An arginine projects from a strand at the binding site of the target, an HTH-type FeoC domain-containing transcriptional regulator from Legionellaceae. In the starting antibody Fv, it met side chains from both the heavy and the light chain. All structures and binding outcomes described here were computational estimates, and none was measured.

Target sequence: MLLALRDFIQRHQVVSTEQLGREFRIALDALEPILAIWINKGSIRQAQDKKGCGTTCRSCRPQRIVYYEWCGE

Starting Fv: VH: EVQLVESGGGLIQPGGSLRLSCAASGLTVSYYPMSWVRQAPGKGLEWVSVLFNDGNAYYAGSVKGRFTISRDNSKNTLYLQMNSLRAEDTAVYYCARRFSVAKLDVWGQGTTVTVSS VL: DIQMTQSPSSLSASVGDRVTITCRASQSIKKFLNWYQQKPGKAPKLLIYAASKLQSGVPSRFSGSGSGTDFTLTISSLQPEDFATYYCQQGDIISDYTFGPGTKVDIK

Binder residues carry the prefix H: (heavy) or L: (light), and target residues carry none. Numbering is sequential along each chain and follows no antibody scheme. Each round made its replacements in the parent sequence, the best design up to that point.

In round 1, H:Arg98Tyr + L:Ile93Ser gave a predicted interface better than the starting one, and both were carried forward. H:Arg98, in CDR-H3, had formed a salt bridge with Glu69 but lay close to the like-charged Arg45, whereas the tyrosine made no lasting contact. In CDR-L3, the serine kept the isoleucine's packing against Lys50 but not Gln48. Relief of repulsion may have helped, although this round could not apportion the credit.

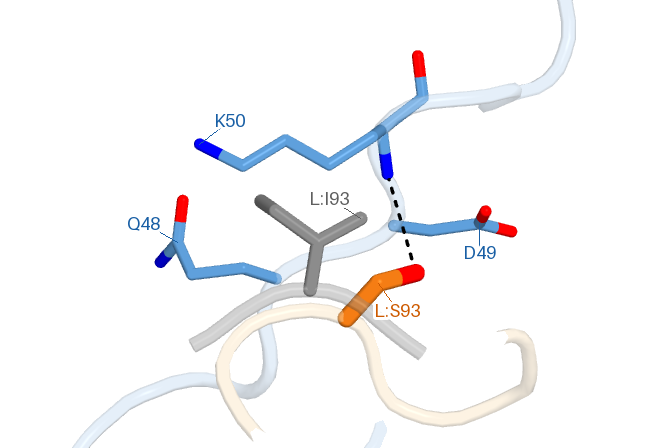
L:Ile93Ser beside Gln48, Asp49 and Lys50, with the old side chain in gray, the new one in orange and target residues in blue. Here and below, any dashes link polar atoms that lie close in one sampled model; a bond that most other predictions lack is treated as absent in the text.

In round 2, L:Ser93Thr left predicted target engagement comparable, and the parent sequence was retained. Threonine lay against Lys50 as serine had, which suggested that the extra methyl group was tolerated but added little.

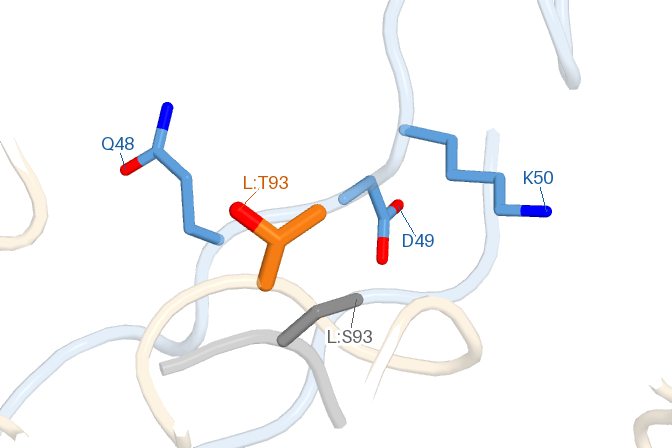
L:Ser93Thr with Gln48, Asp49 and Lys50.

In round 3, H:Asp54Tyr was estimated to diminish binding greatly and was discarded. The CDR-H2 aspartate had rested against Gln19 and Tyr67 and hydrogen-bonded to the latter. The variant could not be placed reliably on the target, so its contacts were unknown; a bulky ring may have been a poor substitute for a short hydrogen-bond acceptor.

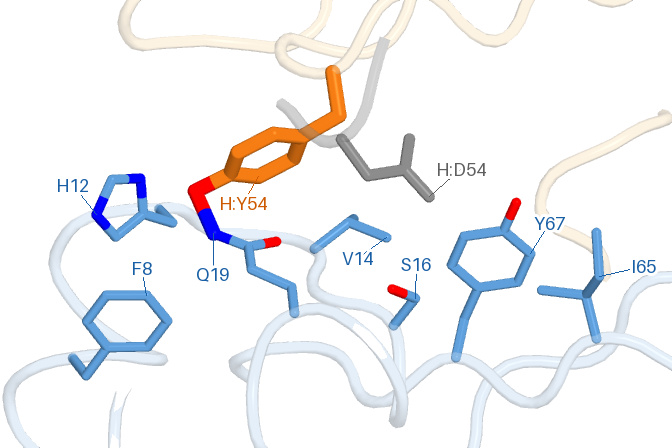
H:Asp54Tyr with nearby residues including Ser16, Gln19 and Tyr67.

In round 4, H:Asn53Asp gave a worse predicted interface than the parent sequence and was dropped. This CDR-H2 asparagine had hydrogen-bonded to the backbone of His12 and Val14, while aspartate only grazed Val14 and Gln19. An amide can both donate and accept hydrogen bonds, and a carboxylate only accepts, so the loss of a donor was a plausible cause.

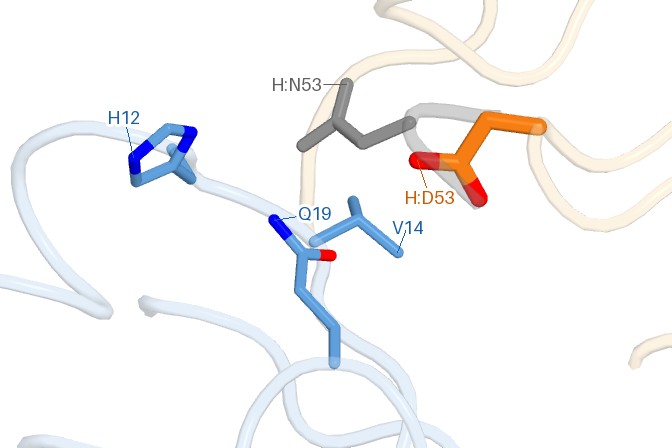
H:Asn53Asp with His12, Val14 and Gln19.

In round 5, H:Phe99Leu greatly improved predicted engagement and entered the parent sequence. Both side chains packed against Gln13 from CDR-H3. Elsewhere, H:Asn56 reached Ile65 and the L:Ser28 backbone bonded to Lys50, while L:Ile94 left Val14. The smaller, more flexible leucine may have let the loop settle, but the contacts did not explain so large a gain.

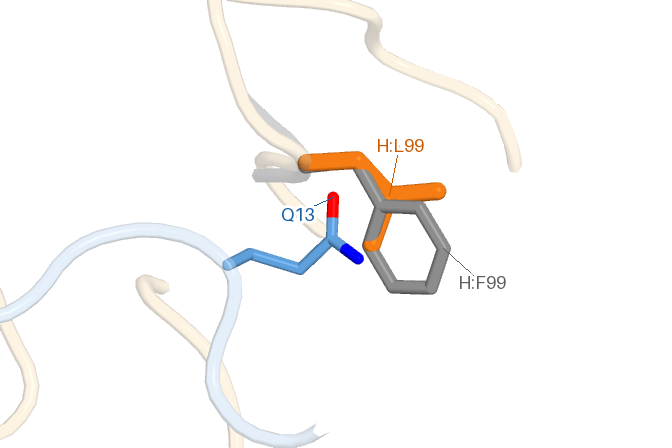
H:Phe99Leu with Gln13.

In round 6, H:Tyr98Arg was estimated to weaken binding sharply, and the tyrosine stayed. It had only brushed Val14, whereas the restored arginine regained its salt bridge with Glu69. However, H:Asn53 lost its bond to the His12 backbone, and H:Asp54 no longer packed against Tyr67. The ion pair apparently did not repay the cost of accommodating arginine, which supported a role for its removal in round 1.

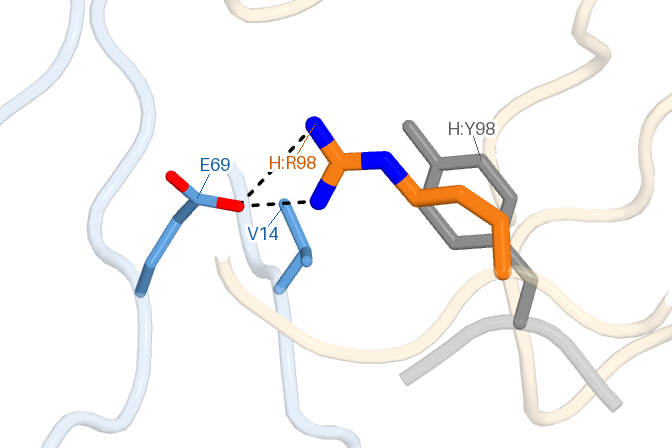
H:Tyr98Arg with Val14 and Glu69.

In round 7, H:Val101Leu + L:Phe32Tyr produced a better predicted interface, and both joined the parent sequence. In the preceding design, the CDR-H3 valine had offered only a backbone hydrogen bond to Glu69. Leucine kept that bond and packed against Arg45, Glu69 and Cys71. In CDR-L1, phenylalanine had lain against Arg45, while tyrosine made only glancing contact with Arg45 and Cys71. In CDR-H2, H:Asn56 and H:Tyr58 gained bonds to the backbone of Cys53 and Lys51, respectively. Leucine's longer reach offered a plausible explanation, though neither replacement was tested alone.

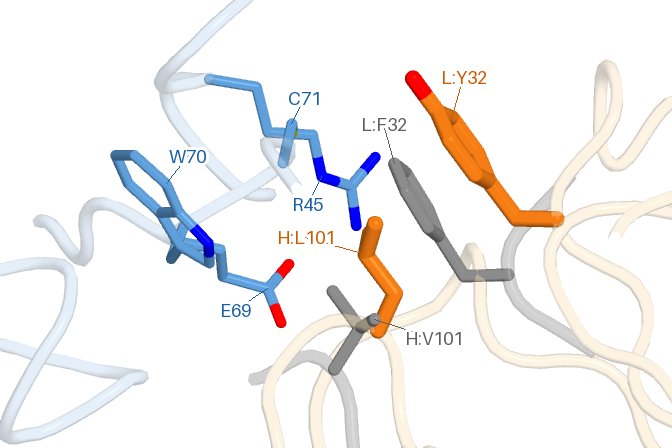
H:Val101Leu + L:Phe32Tyr with Arg45, Glu69, Trp70 and Cys71.

In round 8, L:Asp92Leu reduced predicted engagement and was not kept. The backbone hydrogen bond from this CDR-L3 position to Arg45 survived, but the salt bridge did not. Leucine could offer the arginine no countercharge, which probably accounted for the decline.

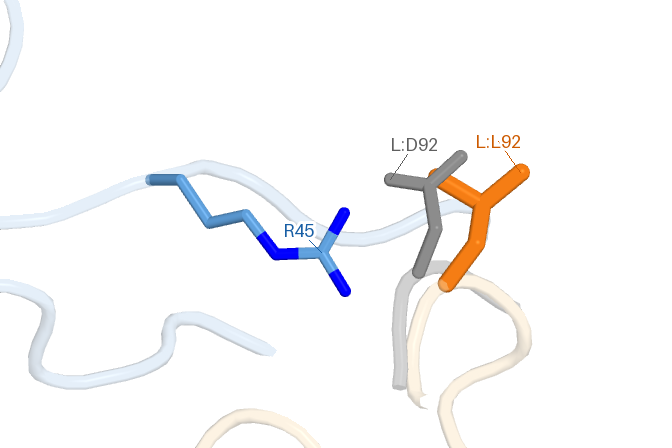
L:Asp92Leu with Arg45.

In round 9, H:Asn53Gly + H:Tyr98Arg was estimated to lower binding steeply, and the parent sequence stood. Glycine forfeited the bonds to the His12 and Val14 backbone and scarcely reached Gln19. Arginine again exchanged a faint contact with Val14 for a salt bridge with Glu69. Because arginine alone had caused a large predicted loss in round 6, glycine's share remained uncertain.

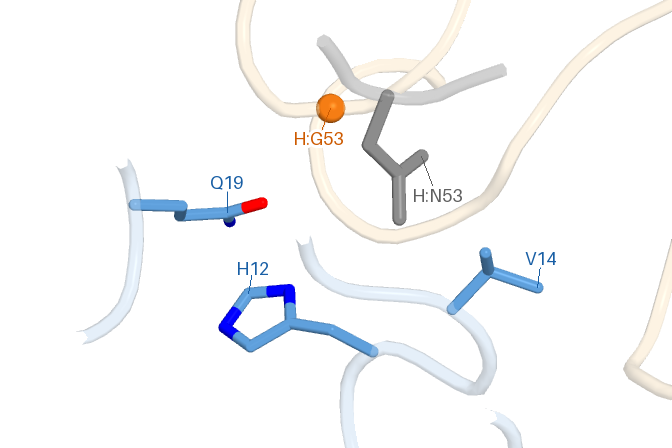
H:Asn53Gly with His12, Val14 and Gln19.

In round 10, H:Tyr31Asn gave a predicted interface about equal to that of the parent sequence, which kept its tyrosine. Both residues packed against His12 from CDR-H1 and bonded to it through their backbone. The aromatic ring therefore seemed dispensable.

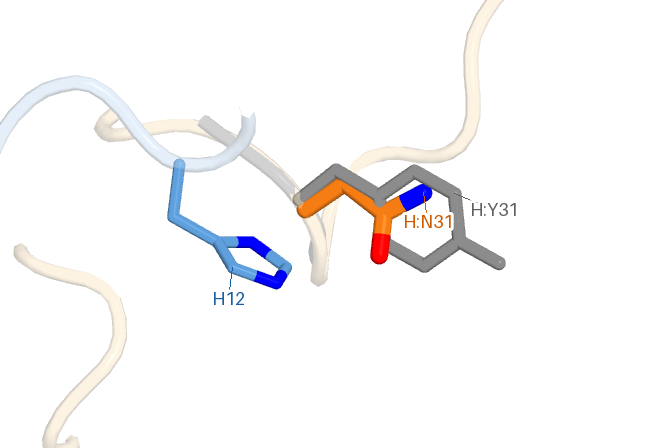
H:Tyr31Asn with His12.

In round 11, H:Leu101Ile lowered predicted engagement and was set aside. Isoleucine preserved the contacts with Arg45 and Glu69 but missed Cys71, and the CDR-H2 bonds to the Lys51 and Cys53 backbone disappeared. Since the two residues are isomers, shape was the likely cause: isoleucine, like valine, branches next to the backbone and may have fitted this surface less well.

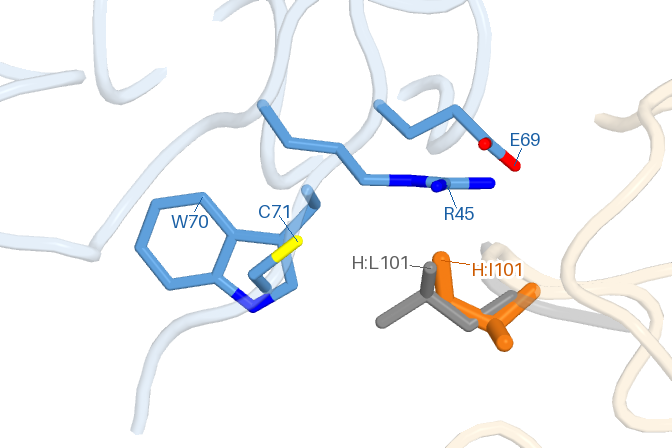
H:Leu101Ile with Arg45, Glu69, Trp70 and Cys71.

In round 12, H:Tyr31Asp + H:Phe52Pro was estimated to diminish binding, and neither was retained. Aspartate kept the His12 contacts and added a salt bridge with Arg11. In CDR-H2, phenylalanine had spanned Val14 and Tyr67, but proline reached only Tyr67. The Fv shifted on the target, and H:Asn56 lost its bonds to Cys53 and Tyr67. Proline may have distorted the loop, although its effect was not isolated.

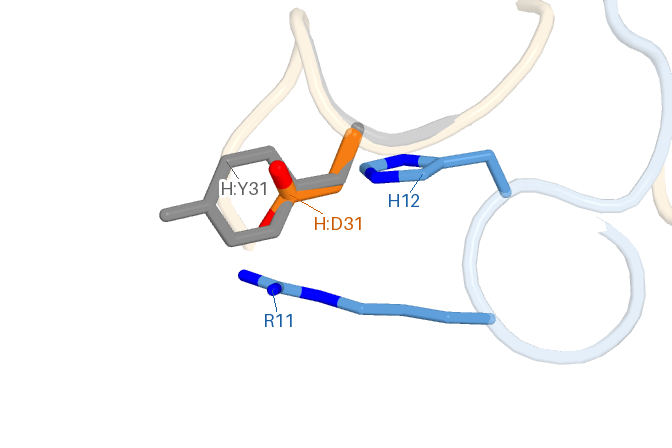
H:Tyr31Asp with Arg11 and His12.

In round 13, H:Tyr32Trp + L:Tyr32Val yielded a worse predicted interface, leaving the parent sequence unchanged. In CDR-H1, tryptophan lay against Gln13 as tyrosine had, but the neighbouring H:Tyr31 lost its backbone bond to His12. The light-chain valine gave up even the slight contacts with Arg45 and Cys71. Either crowding by the larger ring or the gap left by valine could have been responsible.

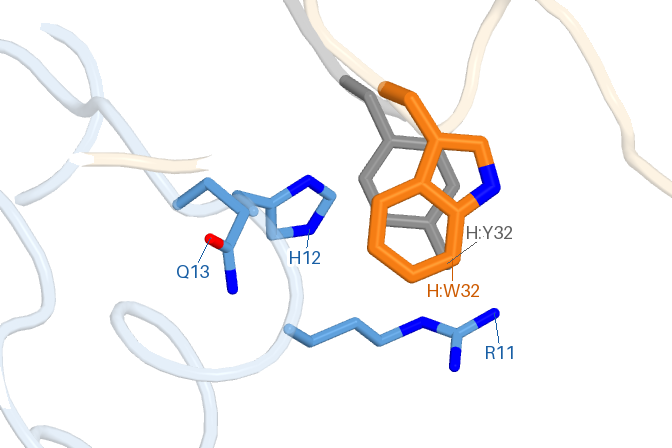
H:Tyr32Trp with Arg11, His12 and Gln13.

In round 14, H:Phe52Trp + L:Tyr32Phe markedly reduced predicted engagement, and both were discarded. Tryptophan still covered Val14 and Tyr67, and the light-chain phenylalanine resumed packing against Arg45. CDR-L3 gained contacts with Lys50, but CDR-H2 lost its hold on Lys50, Lys51 and Cys53. The larger indole may have displaced that loop, though removal of the light-chain hydroxyl could also have mattered.

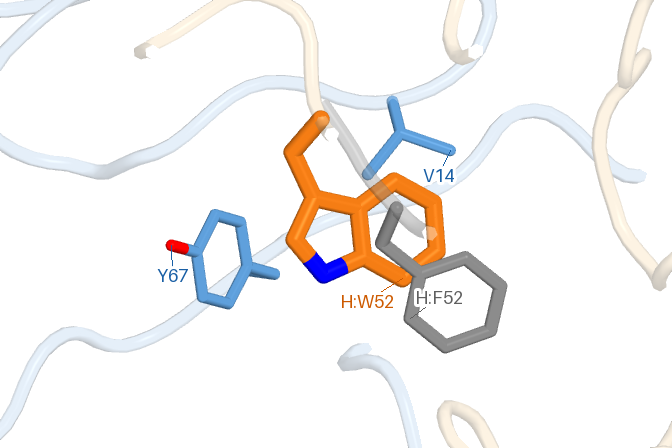
H:Phe52Trp with Val14 and Tyr67.

In round 15, H:Leu101Lys was estimated to weaken binding, and leucine remained. Lysine kept the contacts with Arg45 and Glu69 and added a hydrogen bond to the Trp70 backbone. It also lost Cys71 and brought a positive charge close to Arg45, and together these changes probably outweighed the new bond.

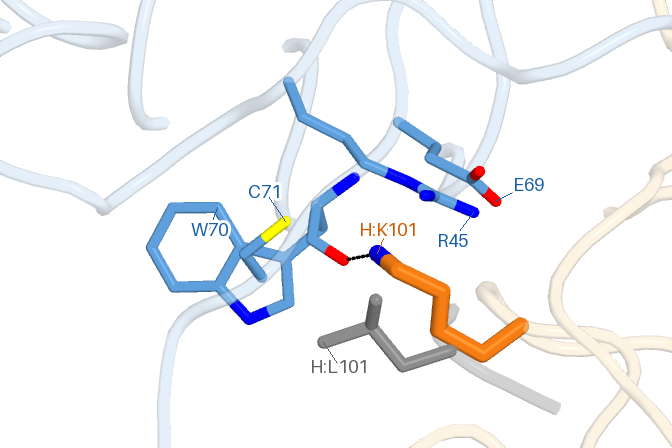
H:Leu101Lys with Arg45, Glu69, Trp70 and Cys71.

In round 16, H:Asp54Met + L:Ser93Asn gave a predicted interface worse than that of the parent sequence and was not adopted. Methionine lay against Gln19 and Arg22 but lost both the packing and the hydrogen bond with Tyr67. Where serine had only skimmed Gln48, asparagine packed against Lys50 and bonded to its backbone. CDR-H2 again released Lys50, Lys51 and Cys53. The result agreed with round 3 in suggesting a preference for aspartate at H:54, although the two replacements could not be separated.

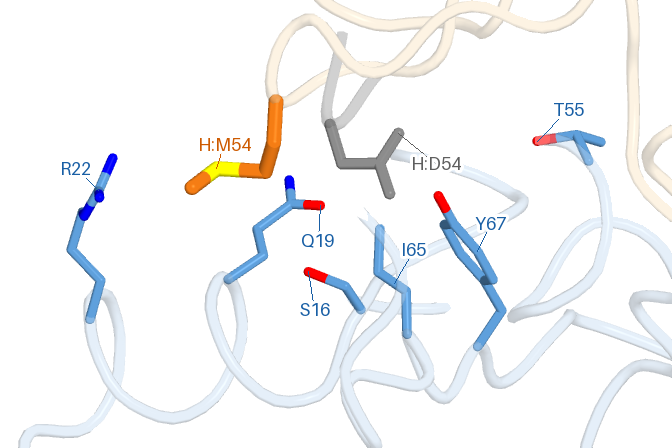
H:Asp54Met with nearby residues including Gln19, Arg22 and Tyr67.

The best design overall was that of round 7, carrying H:Arg98Tyr + H:Phe99Leu + H:Val101Leu + L:Phe32Tyr + L:Ile93Ser. Its interface was modelled with confidence, and it was predicted to bind far better than the starting Fv.

Final Fv: VH: EVQLVESGGGLIQPGGSLRLSCAASGLTVSYYPMSWVRQAPGKGLEWVSVLFNDGNAYYAGSVKGRFTISRDNSKNTLYLQMNSLRAEDTAVYYCARYLSLAKLDVWGQGTTVTVSS VL: DIQMTQSPSSLSASVGDRVTITCRASQSIKKYLNWYQQKPGKAPKLLIYAASKLQSGVPSRFSGSGSGTDFTLTISSLQPEDFATYYCQQGDSISDYTFGPGTKVDIK

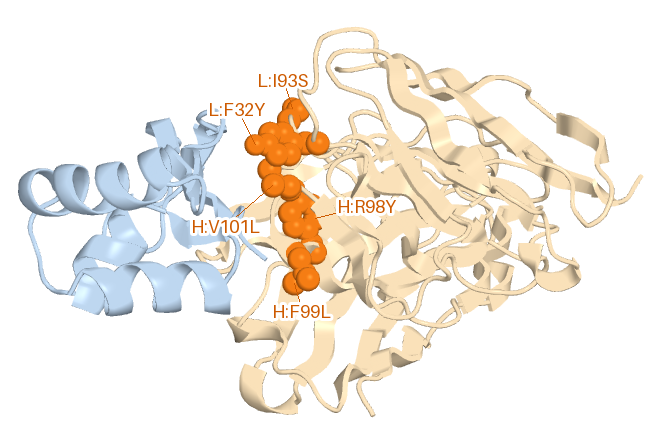
The final complex, with the target in pale blue, the binder in pale orange and side chains that differ from the start as orange spheres.

Taken together, the predictions favored a binder that met Arg45 with an acidic side chain at L:92 and with leucine at H:101, where it also covered Glu69 and Cys71. Beside Gln13, they favored leucine over phenylalanine at H:99, next to the hydrogen-bonding H:Ser100. In CDR-H2, they favored an amide at H:53 for the His12 and Val14 backbone, a short acceptor at H:54 for Tyr67 and, less certainly, phenylalanine at H:52. H:Asn56, H:Tyr58 and L:Ile94 to L:Asp96 completed the modelled interface around Lys50 and Tyr67, but were never varied. H:31 accepted tyrosine or asparagine, and L:93 serine or threonine.

The predictions disfavored arginine at H:98, lysine or isoleucine at H:101, a large ring at H:54 and the loss of charge at L:92. New salt bridges or hydrogen bonds did not improve predicted binding when they came with a loosening of the CDR-H2 contacts.